The target is surfactin synthase subunit 3.

Target sequence: MIQQKINQIWGRALKLEDISDDDDFFALGGHSLIMATVQTAIHDEIGIEIPMDELFRHPTVRSISAYAESRLAVS

Starting nanobody (VHH), numbered sequentially along the chain: EVQLVESGGGLVQPGGSLTLSCAASGSVSSIIFTAWYRQAPGKKRELVAEINRADRTIYMDSVKGRFTISRDNAKNSVYLQMNSLRAEDTAVYYCAALEYLAENERRLHWGQGTLVTVSS

This is the structural model for those sequences.
Amino acid sequence: MIQQKINQIWGRALKLEDISDDDDFFALGGHSLIMATVQTAIHDEIGIEIPMDELFRHPTVRSISAYAESRLAVS
Amino acid sequence: EVQLVESGGGLVQPGGSLTLSCAASGSVSSIIFTAWYRQAPGKKRELVAEINRADRTIYMDSVKGRFTISRDNAKNSVYLQMNSLRAEDTAVYYCAALEYLAENERRLHWGQGTLVTVSS
Repeated sequence: MIQQKINQIWGRALKLEDISDDDDFFALGGHSLIMATVQTAIHDEIGIEIPMDELFRHPTVRSISAYAESRLAVS
Repeated sequence: EVQLVESGGGLVQPGGSLTLSCAASGSVSSIIFTAWYRQAPGKKRELVAEINRADRTIYMDSVKGRFTISRDNAKNSVYLQMNSLRAEDTAVYYCAALEYLAENERRLHWGQGTLVTVSS
């Protein structure tokens, strides 16, 4: 499931365990370099190119996963 | 709404220096961080440097020690000092600012870009 994979990607990038899908990326200590790492990992592991604009617009695992699922459903 | 205007791009020889400026206007008090990105022809836009409200700075590995990001709050401006420039630094440089809108709503704003060409 995309949401579980994105949660795991965030955990590795932020170096945190047990991230909630509703935790805010920036409250967890995230910044643009970590988000760029997340973008690359989503592309490499899930195959979706998500623009940085959308990654910042949807700052929780749940919200960015919903965006990613909507993109896959269109294609 | 936030608007960003970049300046300072140009043609420079390898080893040279340039200072890029990013002037912000509008809802500037809502900006969480300002960053510089760059995009070379045919390549993906990439983060170069970022500065947040607490003056914490982040750099991509290839520019560390050569580029410095700084902020002047009185002028609502962010600068990128680029030293020891190389051919691979040639790109359009974009200023970006992340605006806080609400608890789970942010918006990334972009300037129009300024071209930096490093060529002998």

All structures and outcomes described here are computed predictions, and none has been checked by experiment.

The first mutant combines p.Phe33Tyr in the binder's CDR1 with p.Glu50Arg in CDR2, and it is strongly disfavored by the calculation. In the starting design, binder Phe33 rests against target Phe56, while binder Glu50 hydrogen-bonds to the backbone and side chain of target Ser32. The mutant has no reliable binding pose. Arginine probably cannot take over glutamate's role as a hydrogen-bond acceptor, though the added tyrosine hydroxyl may also interfere. The starting design remains the baseline, the best design so far, on which each mutant is built and against which it is judged.

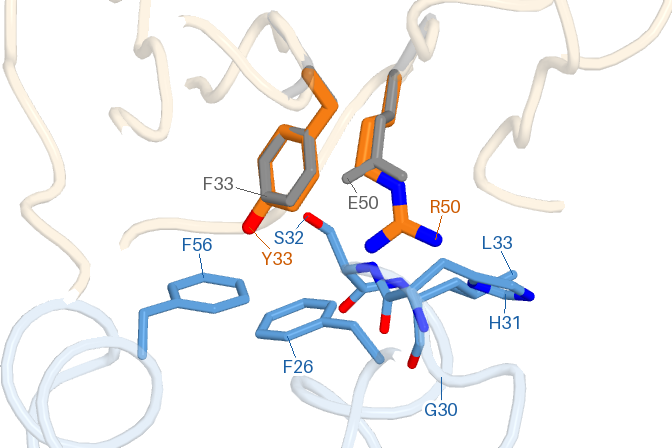
Replacements p.Glu50Arg and p.Phe33Tyr are laid onto the earlier pose near target Phe26, Ser32 and Phe56, with old side chains gray, new ones orange and target residues blue. Only one of the repeated predictions is pictured each time, with dashes for its possible hydrogen bonds; the text counts only contacts that most of the models share.

Pairing p.Glu50Tyr with the CDR3 replacement p.Arg107Glu is predicted to destabilize the complex greatly. Binder Arg107 lies near target Arg57, so reversing its charge could in principle relieve a repulsion. However, tyrosine at binder position 50 removes the carboxylate that holds target Ser32. The mutant cannot be placed with confidence, and that loss may outweigh any electrostatic benefit.

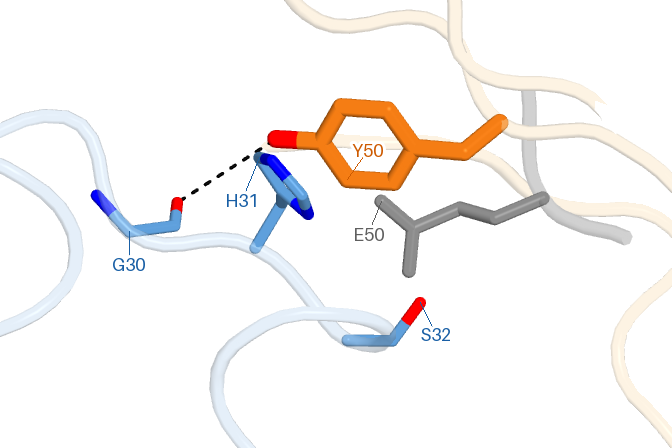
Replacement p.Glu50Tyr is shown beside target Gly30, His31 and Ser32.

The calculation strongly disfavors p.Arg106Met with p.Leu108Tyr, both in CDR3. In the baseline, binder Arg106 forms a salt bridge with target Asp24, and binder Leu108 nestles against target Met52, Asp53 and Phe56. No dependable pose emerges afterward. Methionine cannot keep the salt bridge, and tyrosine may be too bulky for the helical surface that leucine fits.

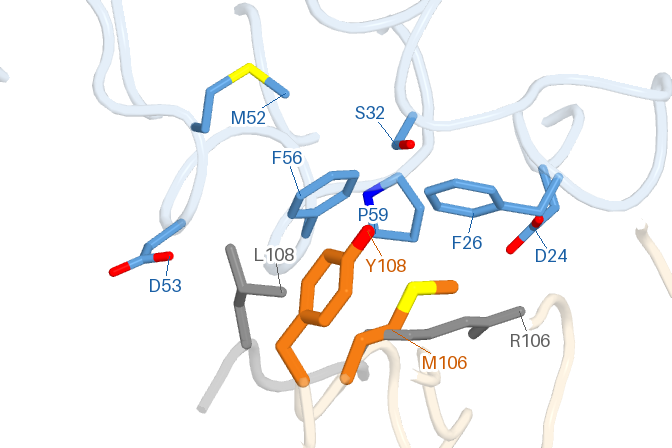
Replacements p.Arg106Met and p.Leu108Tyr appear with target Asp24, Met52, Asp53 and Phe56.

With p.Leu98Trp and p.Leu108Lys, the complex is predicted to be far less stable. Both CDR3 leucines normally touch target Phe56, and binder Leu98 also reaches target Phe26. The mutant's position on the target is uncertain. A large indole could crowd this aromatic patch, while lysine would bring a charge to a place where shedding water is costly.

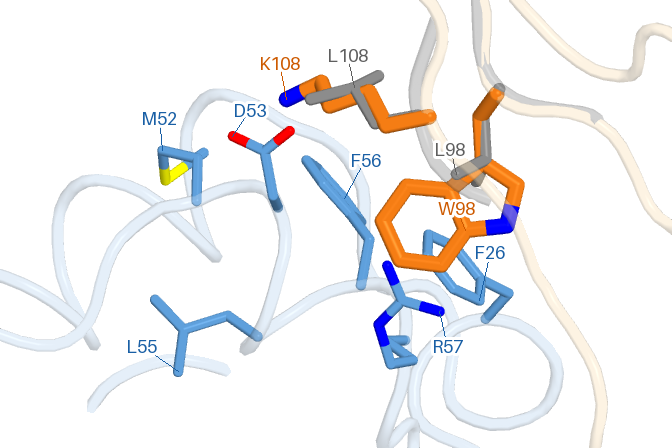
Replacements p.Leu98Trp and p.Leu108Lys are overlaid on the earlier pose, near target Phe26, Met52, Asp53 and Phe56.

Next come p.Ile58Leu in CDR2 and p.Asn104Pro in CDR3, which together are heavily disfavored. Binder Ile58 lies against target His31 and Leu33, whereas binder Asn104 only grazes target Arg57, Pro59 and Thr60. These modest contacts do not readily explain why the mutant lacks a convincing pose. Proline may distort the loop, or leucine's different branching may fit poorly.

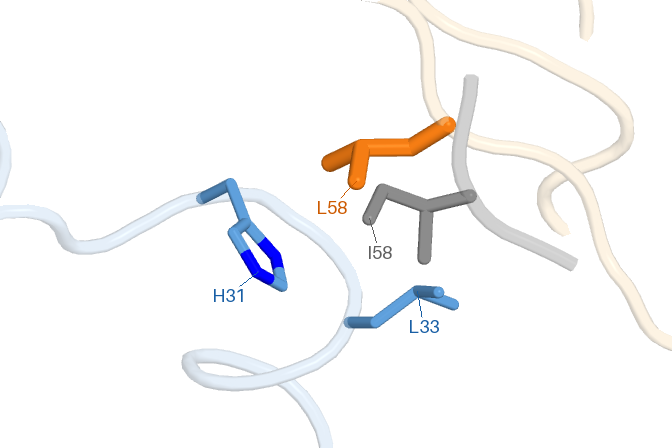
Replacement p.Ile58Leu is drawn next to target His31 and Leu33.

A mutant carrying p.Ile58Val and the CDR3 replacement p.Glu103Pro is favored by the calculation. Binder Val58 keeps isoleucine's beta branching and its contact with target His31, although contact with target Leu33 drops out in this model. Binder position 103 only brushes target Asp24 before and after. Proline might steady the loop or help by removing a negative charge near that aspartate, but neither replacement can be credited alone. Both enter the baseline.

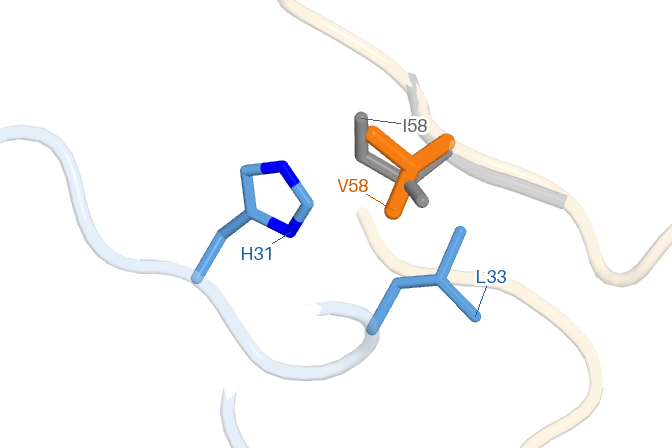
Replacement p.Ile58Val is shown with target His31 and Leu33.

Introducing p.Pro103Val and p.Glu105Arg into CDR3 is predicted to destabilize the new baseline complex severely. Binder Pro103 has only marginal contact with target Asp24, as does binder Glu105 with target Arg57, yet the mutant yields no trustworthy pose. Direct packing explains little here. Possible causes are a looser loop without proline and a new positive charge near target Arg57.

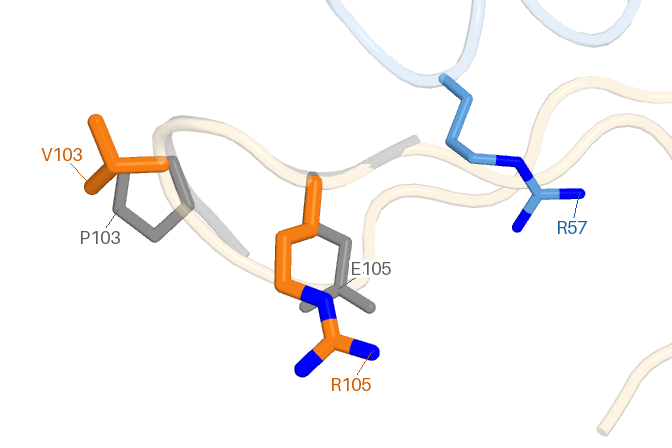
Replacements p.Pro103Val and p.Glu105Arg appear with target Arg57.

The combination of p.Val58Ile and p.Leu98Tyr is strongly disfavored. In the baseline, binder Val58 touches target His31, and binder Leu98 meets target Phe26 and Phe56; the mutant has no well-defined placement. Isoleucine at position 58 is compatible with a pose in the starting design, so suspicion falls mainly on the tyrosine, whose rigid ring and hydroxyl may not suit the space beside the target's phenylalanines.

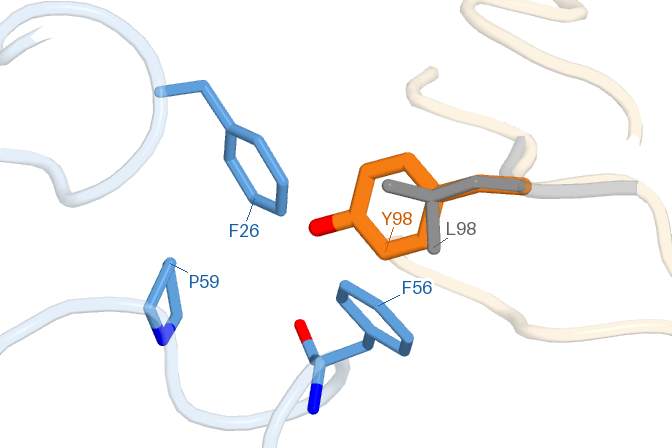
Replacement p.Leu98Tyr is laid onto the earlier pose beside target Phe26, Phe56 and Pro59.

A large predicted destabilization follows from p.Arg56Ala in CDR2 together with p.Arg106Gly. Binder Arg56 makes no persistent contact with the target, but binder Arg106 pairs with target Asp24 and, in this baseline, leans on target Pro59. The mutant cannot be positioned reliably. Glycine seems the likelier cause, since it removes the interacting side chain and makes the loop more flexible.

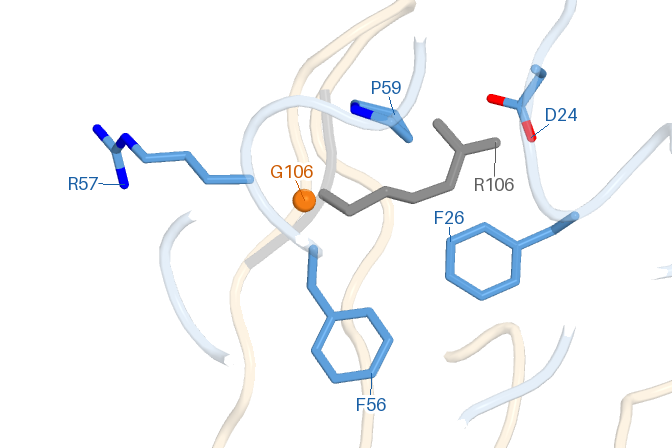
Replacement p.Arg106Gly is shown among target Asp24, Phe26, Phe56 and Pro59.

The mutant with p.Pro103Tyr and p.Glu105Ser is disfavored by a wide margin. The faint contacts of binder Pro103 with target Asp24 and binder Glu105 with target Arg57 disappear, and neither new side chain finds a lasting partner. Such small losses hardly account for the result. These positions may matter more for the shape or charge of CDR3 than for direct packing.

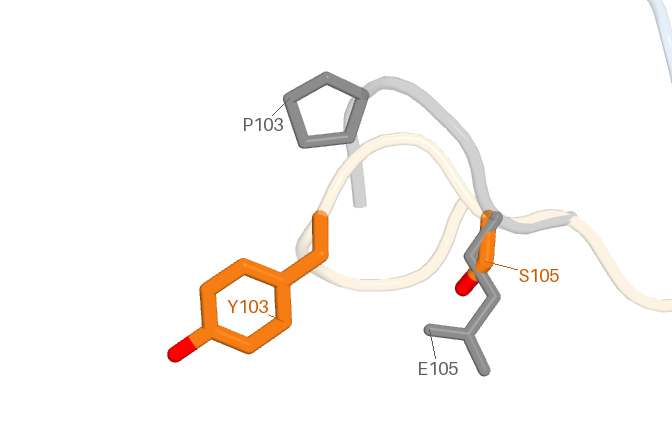
Replacements p.Pro103Tyr and p.Glu105Ser are shown with the old binder laid onto the new pose and no target residue near enough to draw.

Together, p.Tyr100Arg and p.Arg106Tyr in CDR3 are predicted to stabilize the complex. Binder Tyr106 trades the salt bridge for a hydrogen bond to target Asp24 and lies against target Asp24, Phe26 and Pro59. Elsewhere, binder Asn104 gains a hydrogen bond to target Asp24, while binder Leu108 loses touch with target Met52. Binder position 100 has no consistent contact in either form. Tyrosine plausibly suits this site by offering a polar group to the acid and a ring to its nonpolar neighbors, although its effect is not isolated. Both replacements are carried forward.

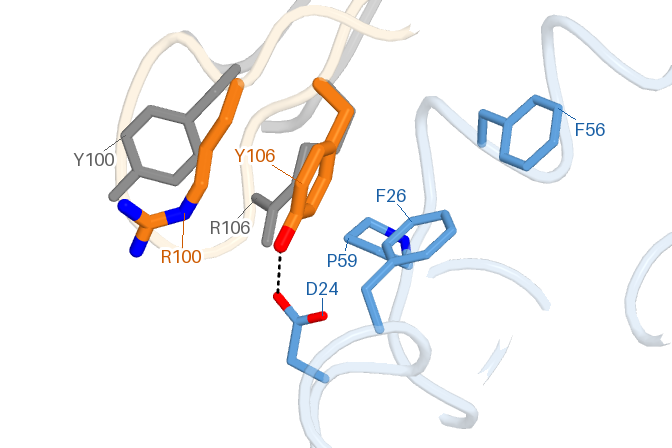
Replacements p.Arg106Tyr and p.Tyr100Arg appear with target Asp24, Phe26, Phe56 and Pro59.

The calculation favors p.Ile32Met in CDR1 combined with p.Asn104Met. Where binder Ile32 scarcely reaches target Phe26, Met32 settles against it. Binder Met104 gives up asparagine's hydrogen bond to target Asp24 and packs against that residue instead. Methionine's long, flexible side chain may fill space at the edge of the interface, but the separate contributions are unknown. The baseline now includes both methionines.

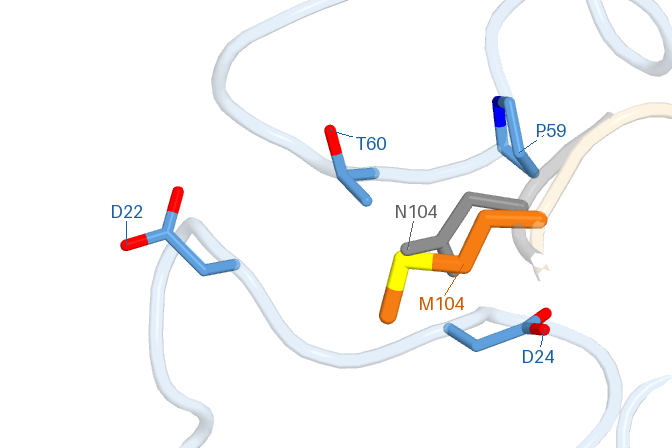
Replacement p.Asn104Met is drawn near target Asp22, Asp24, Pro59 and Thr60.

Making p.Glu50Asp alongside p.Leu98Asn is predicted to destabilize the complex sharply. The baseline uses binder Glu50 to hydrogen-bond with target Ser32 and binder Leu98 to cover target Phe26 and Phe56, and no credible pose survives the change. Aspartate keeps the charge but may be too short to reach the serine. Asparagine is close to leucine in size, yet its polar amide is probably a poor partner for the rings.

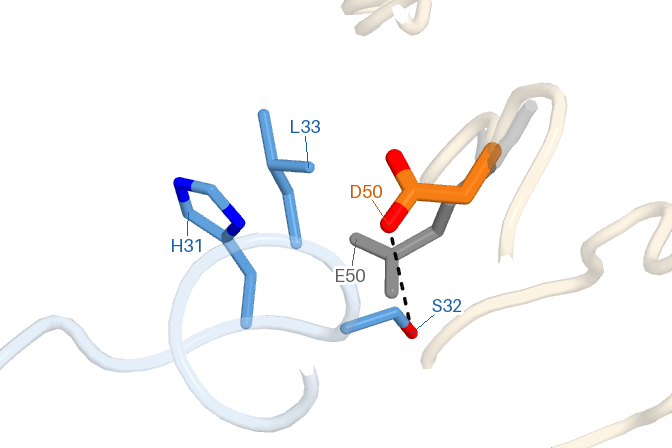
Replacement p.Glu50Asp is shown beside target His31, Ser32 and Leu33.

When p.Leu98Asn is paired with p.Met104Asn, the mutant is strongly disfavored. Binder Asn98 only skims target Phe26 and Phe56, and binder Met32 also loses its contact with target Phe26. Binder Asn104 still touches target Asp24, without its earlier hydrogen bond. Weakened hydrophobic packing is a reasonable explanation. Because a pose persists here with Asn98, the comparison also hints that Asp50 contributes to the preceding mutant's loss of one.

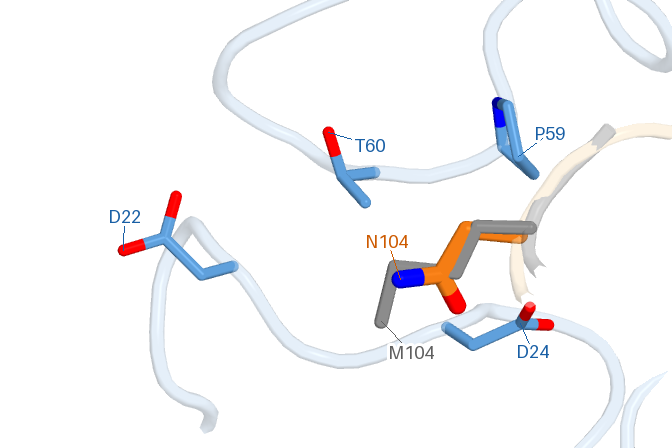
Replacement p.Met104Asn appears near target Asp22, Asp24, Pro59 and Thr60.

Histidines introduced by p.Tyr106His and p.Leu108His leave the complex much less stable in the prediction. In the baseline, binder Tyr106 hydrogen-bonds to target Asp24, and binder Leu108 sits against target Asp53 and Phe56. The mutant's binding mode is unresolved. Histidine may lack the reach of tyrosine at the first site and be too polar to stand in for leucine at the second.

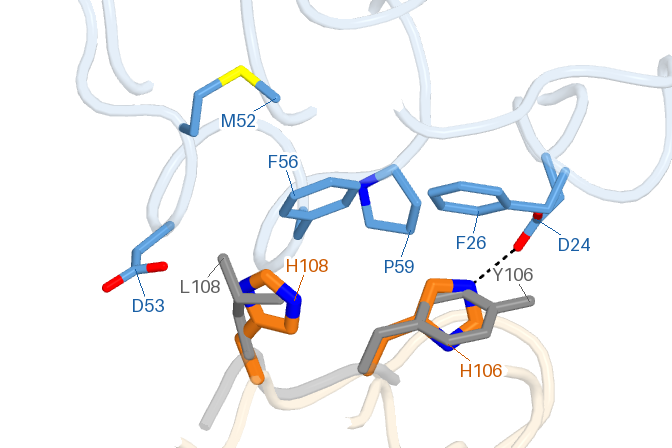
Replacements p.Tyr106His and p.Leu108His are shown with target Asp24, Phe26, Asp53 and Phe56.

Combining p.Tyr106His with p.Leu108Phe is heavily disfavored by the calculation. Binder His106 stays against target Phe26 and Pro59 but loses both the hydrogen bond and the packing with target Asp24. Binder Phe108 touches target Asp53 and Phe56, just as leucine does. The visible loss is therefore at the target's Asp24, although an unchanged set of neighbors does not prove that the larger phenylalanine fits equally well.

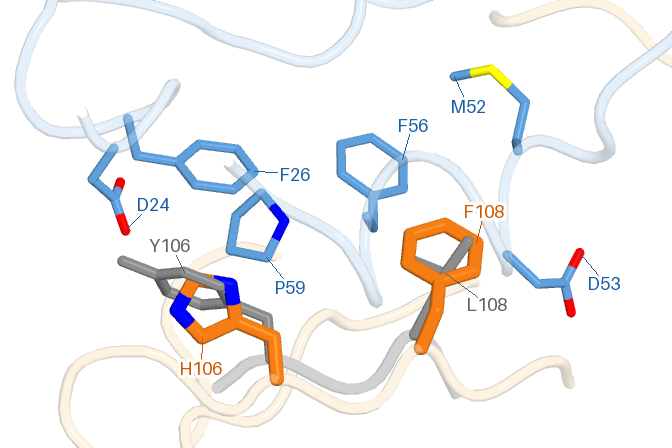
Replacements p.Tyr106His and p.Leu108Phe appear among target Asp24, Phe26, Asp53, Phe56 and Pro59.

The pair p.Val58Phe and p.Tyr106His is predicted to destabilize the complex greatly. Binder Val58 contacts target His31 and Leu33 in the current baseline, whereas Phe58 keeps only His31. Binder His106 again retains target Phe26 and Pro59 while letting go of Asp24, and a new contact between binder Met104 and target Thr60 does not compensate. The recurring pattern suggests that tyrosine's link to the aspartate matters, though histidine is never tested alone.

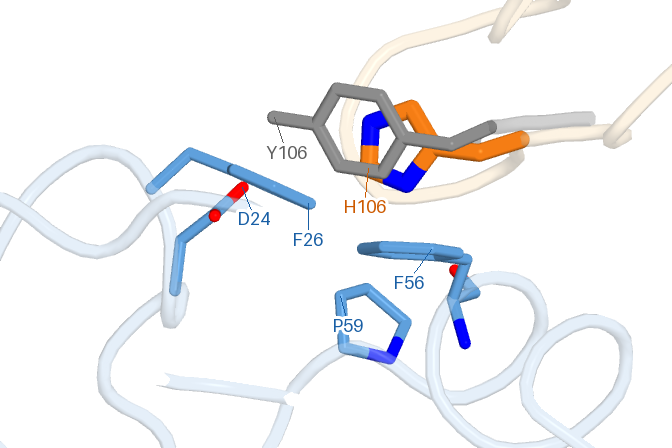
Replacement p.Tyr106His is drawn with target Asp24, Phe26, Phe56 and Pro59.

The calculation strongly disfavors p.Phe33Leu with p.Met104Gly. Binder Phe33 packs against target Phe26 and Phe56 in the baseline, but Leu33 makes only glancing contact with target Phe26 and Ser32. Binder Gly104 hardly reaches target Asp24 and Pro59, giving up methionine's packing on the aspartate, and binder framework residue Tyr37 loses contact with target Met52. Both smaller residues probably leave the surfaces less closely fitted, and neither is kept.

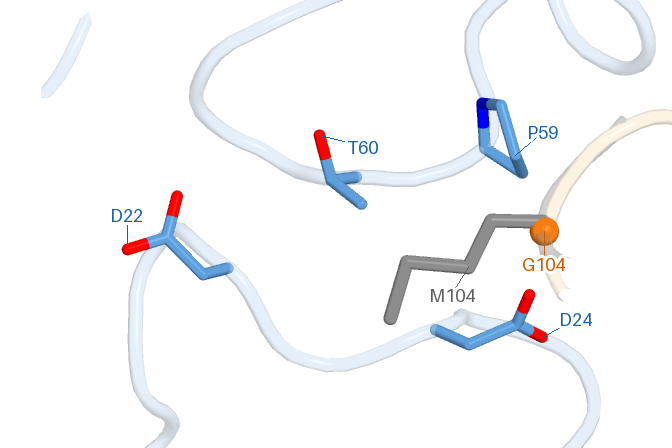
Replacement p.Met104Gly is shown near target Asp22, Asp24, Pro59 and Thr60.

The best design overall carries p.Ile32Met, p.Ile58Val, p.Tyr100Arg, p.Glu103Pro, p.Asn104Met and p.Arg106Tyr. The calculation strongly favors it over the starting nanobody, and its interface is predicted with moderate confidence.

Final sequence: EVQLVESGGGLVQPGGSLTLSCAASGSVSSIMFTAWYRQAPGKKRELVAEINRADRTVYMDSVKGRFTISRDNAKNSVYLQMNSLRAEDTAVYYCAALERLAPMEYRLHWGQGTLVTVSS

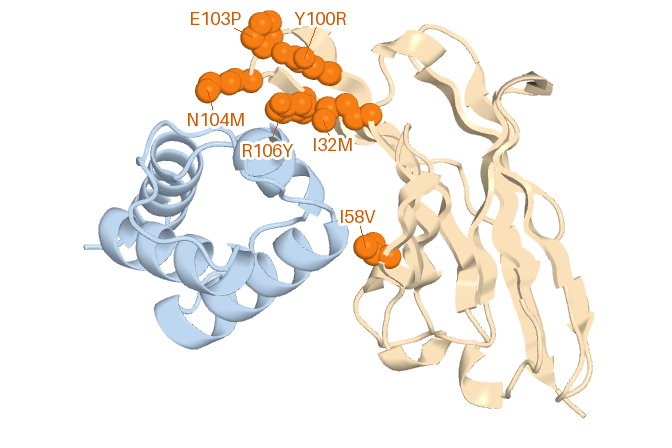
The whole final complex is shown with the target pale blue, the binder pale orange and the side chains that differ from the start as orange spheres.

For this target, the predictions favor a binder that covers the helical residues Phe26 and Phe56 with closely fitted nonpolar side chains. The binder's Met32, Phe33, Leu98 and Leu108 supply that cover. Around it, binder Leu47 rests on target Ser32 and Leu33, a small branched Val58 meets target His31 and Leu33, and binder Tyr37 touches target Met52.

The favored polar contacts appear to depend on reach as well as chemistry. Binder Glu50 hydrogen-bonds to target Ser32, and binder Tyr106 bonds to target Asp24 while its ring meets target Phe26 and Pro59. Binder Met104 adds packing at the same aspartate. In the binder's framework, Lys44 forms a salt bridge with target Glu49 and Trp110 hydrogen-bonds to target Asp53, though neither is varied here.

The predictions disfavor mutants that put aromatic or polar residues in place of binder Leu98 or Leu108, alter Glu50 or Phe33, place leucine or phenylalanine at position 58, or put methionine, glycine or histidine at position 106. They also favor keeping binder Pro103 and Glu105, despite their slight contact with the target. Since every mutant carries a pair of replacements, these preferences for individual positions remain inferences.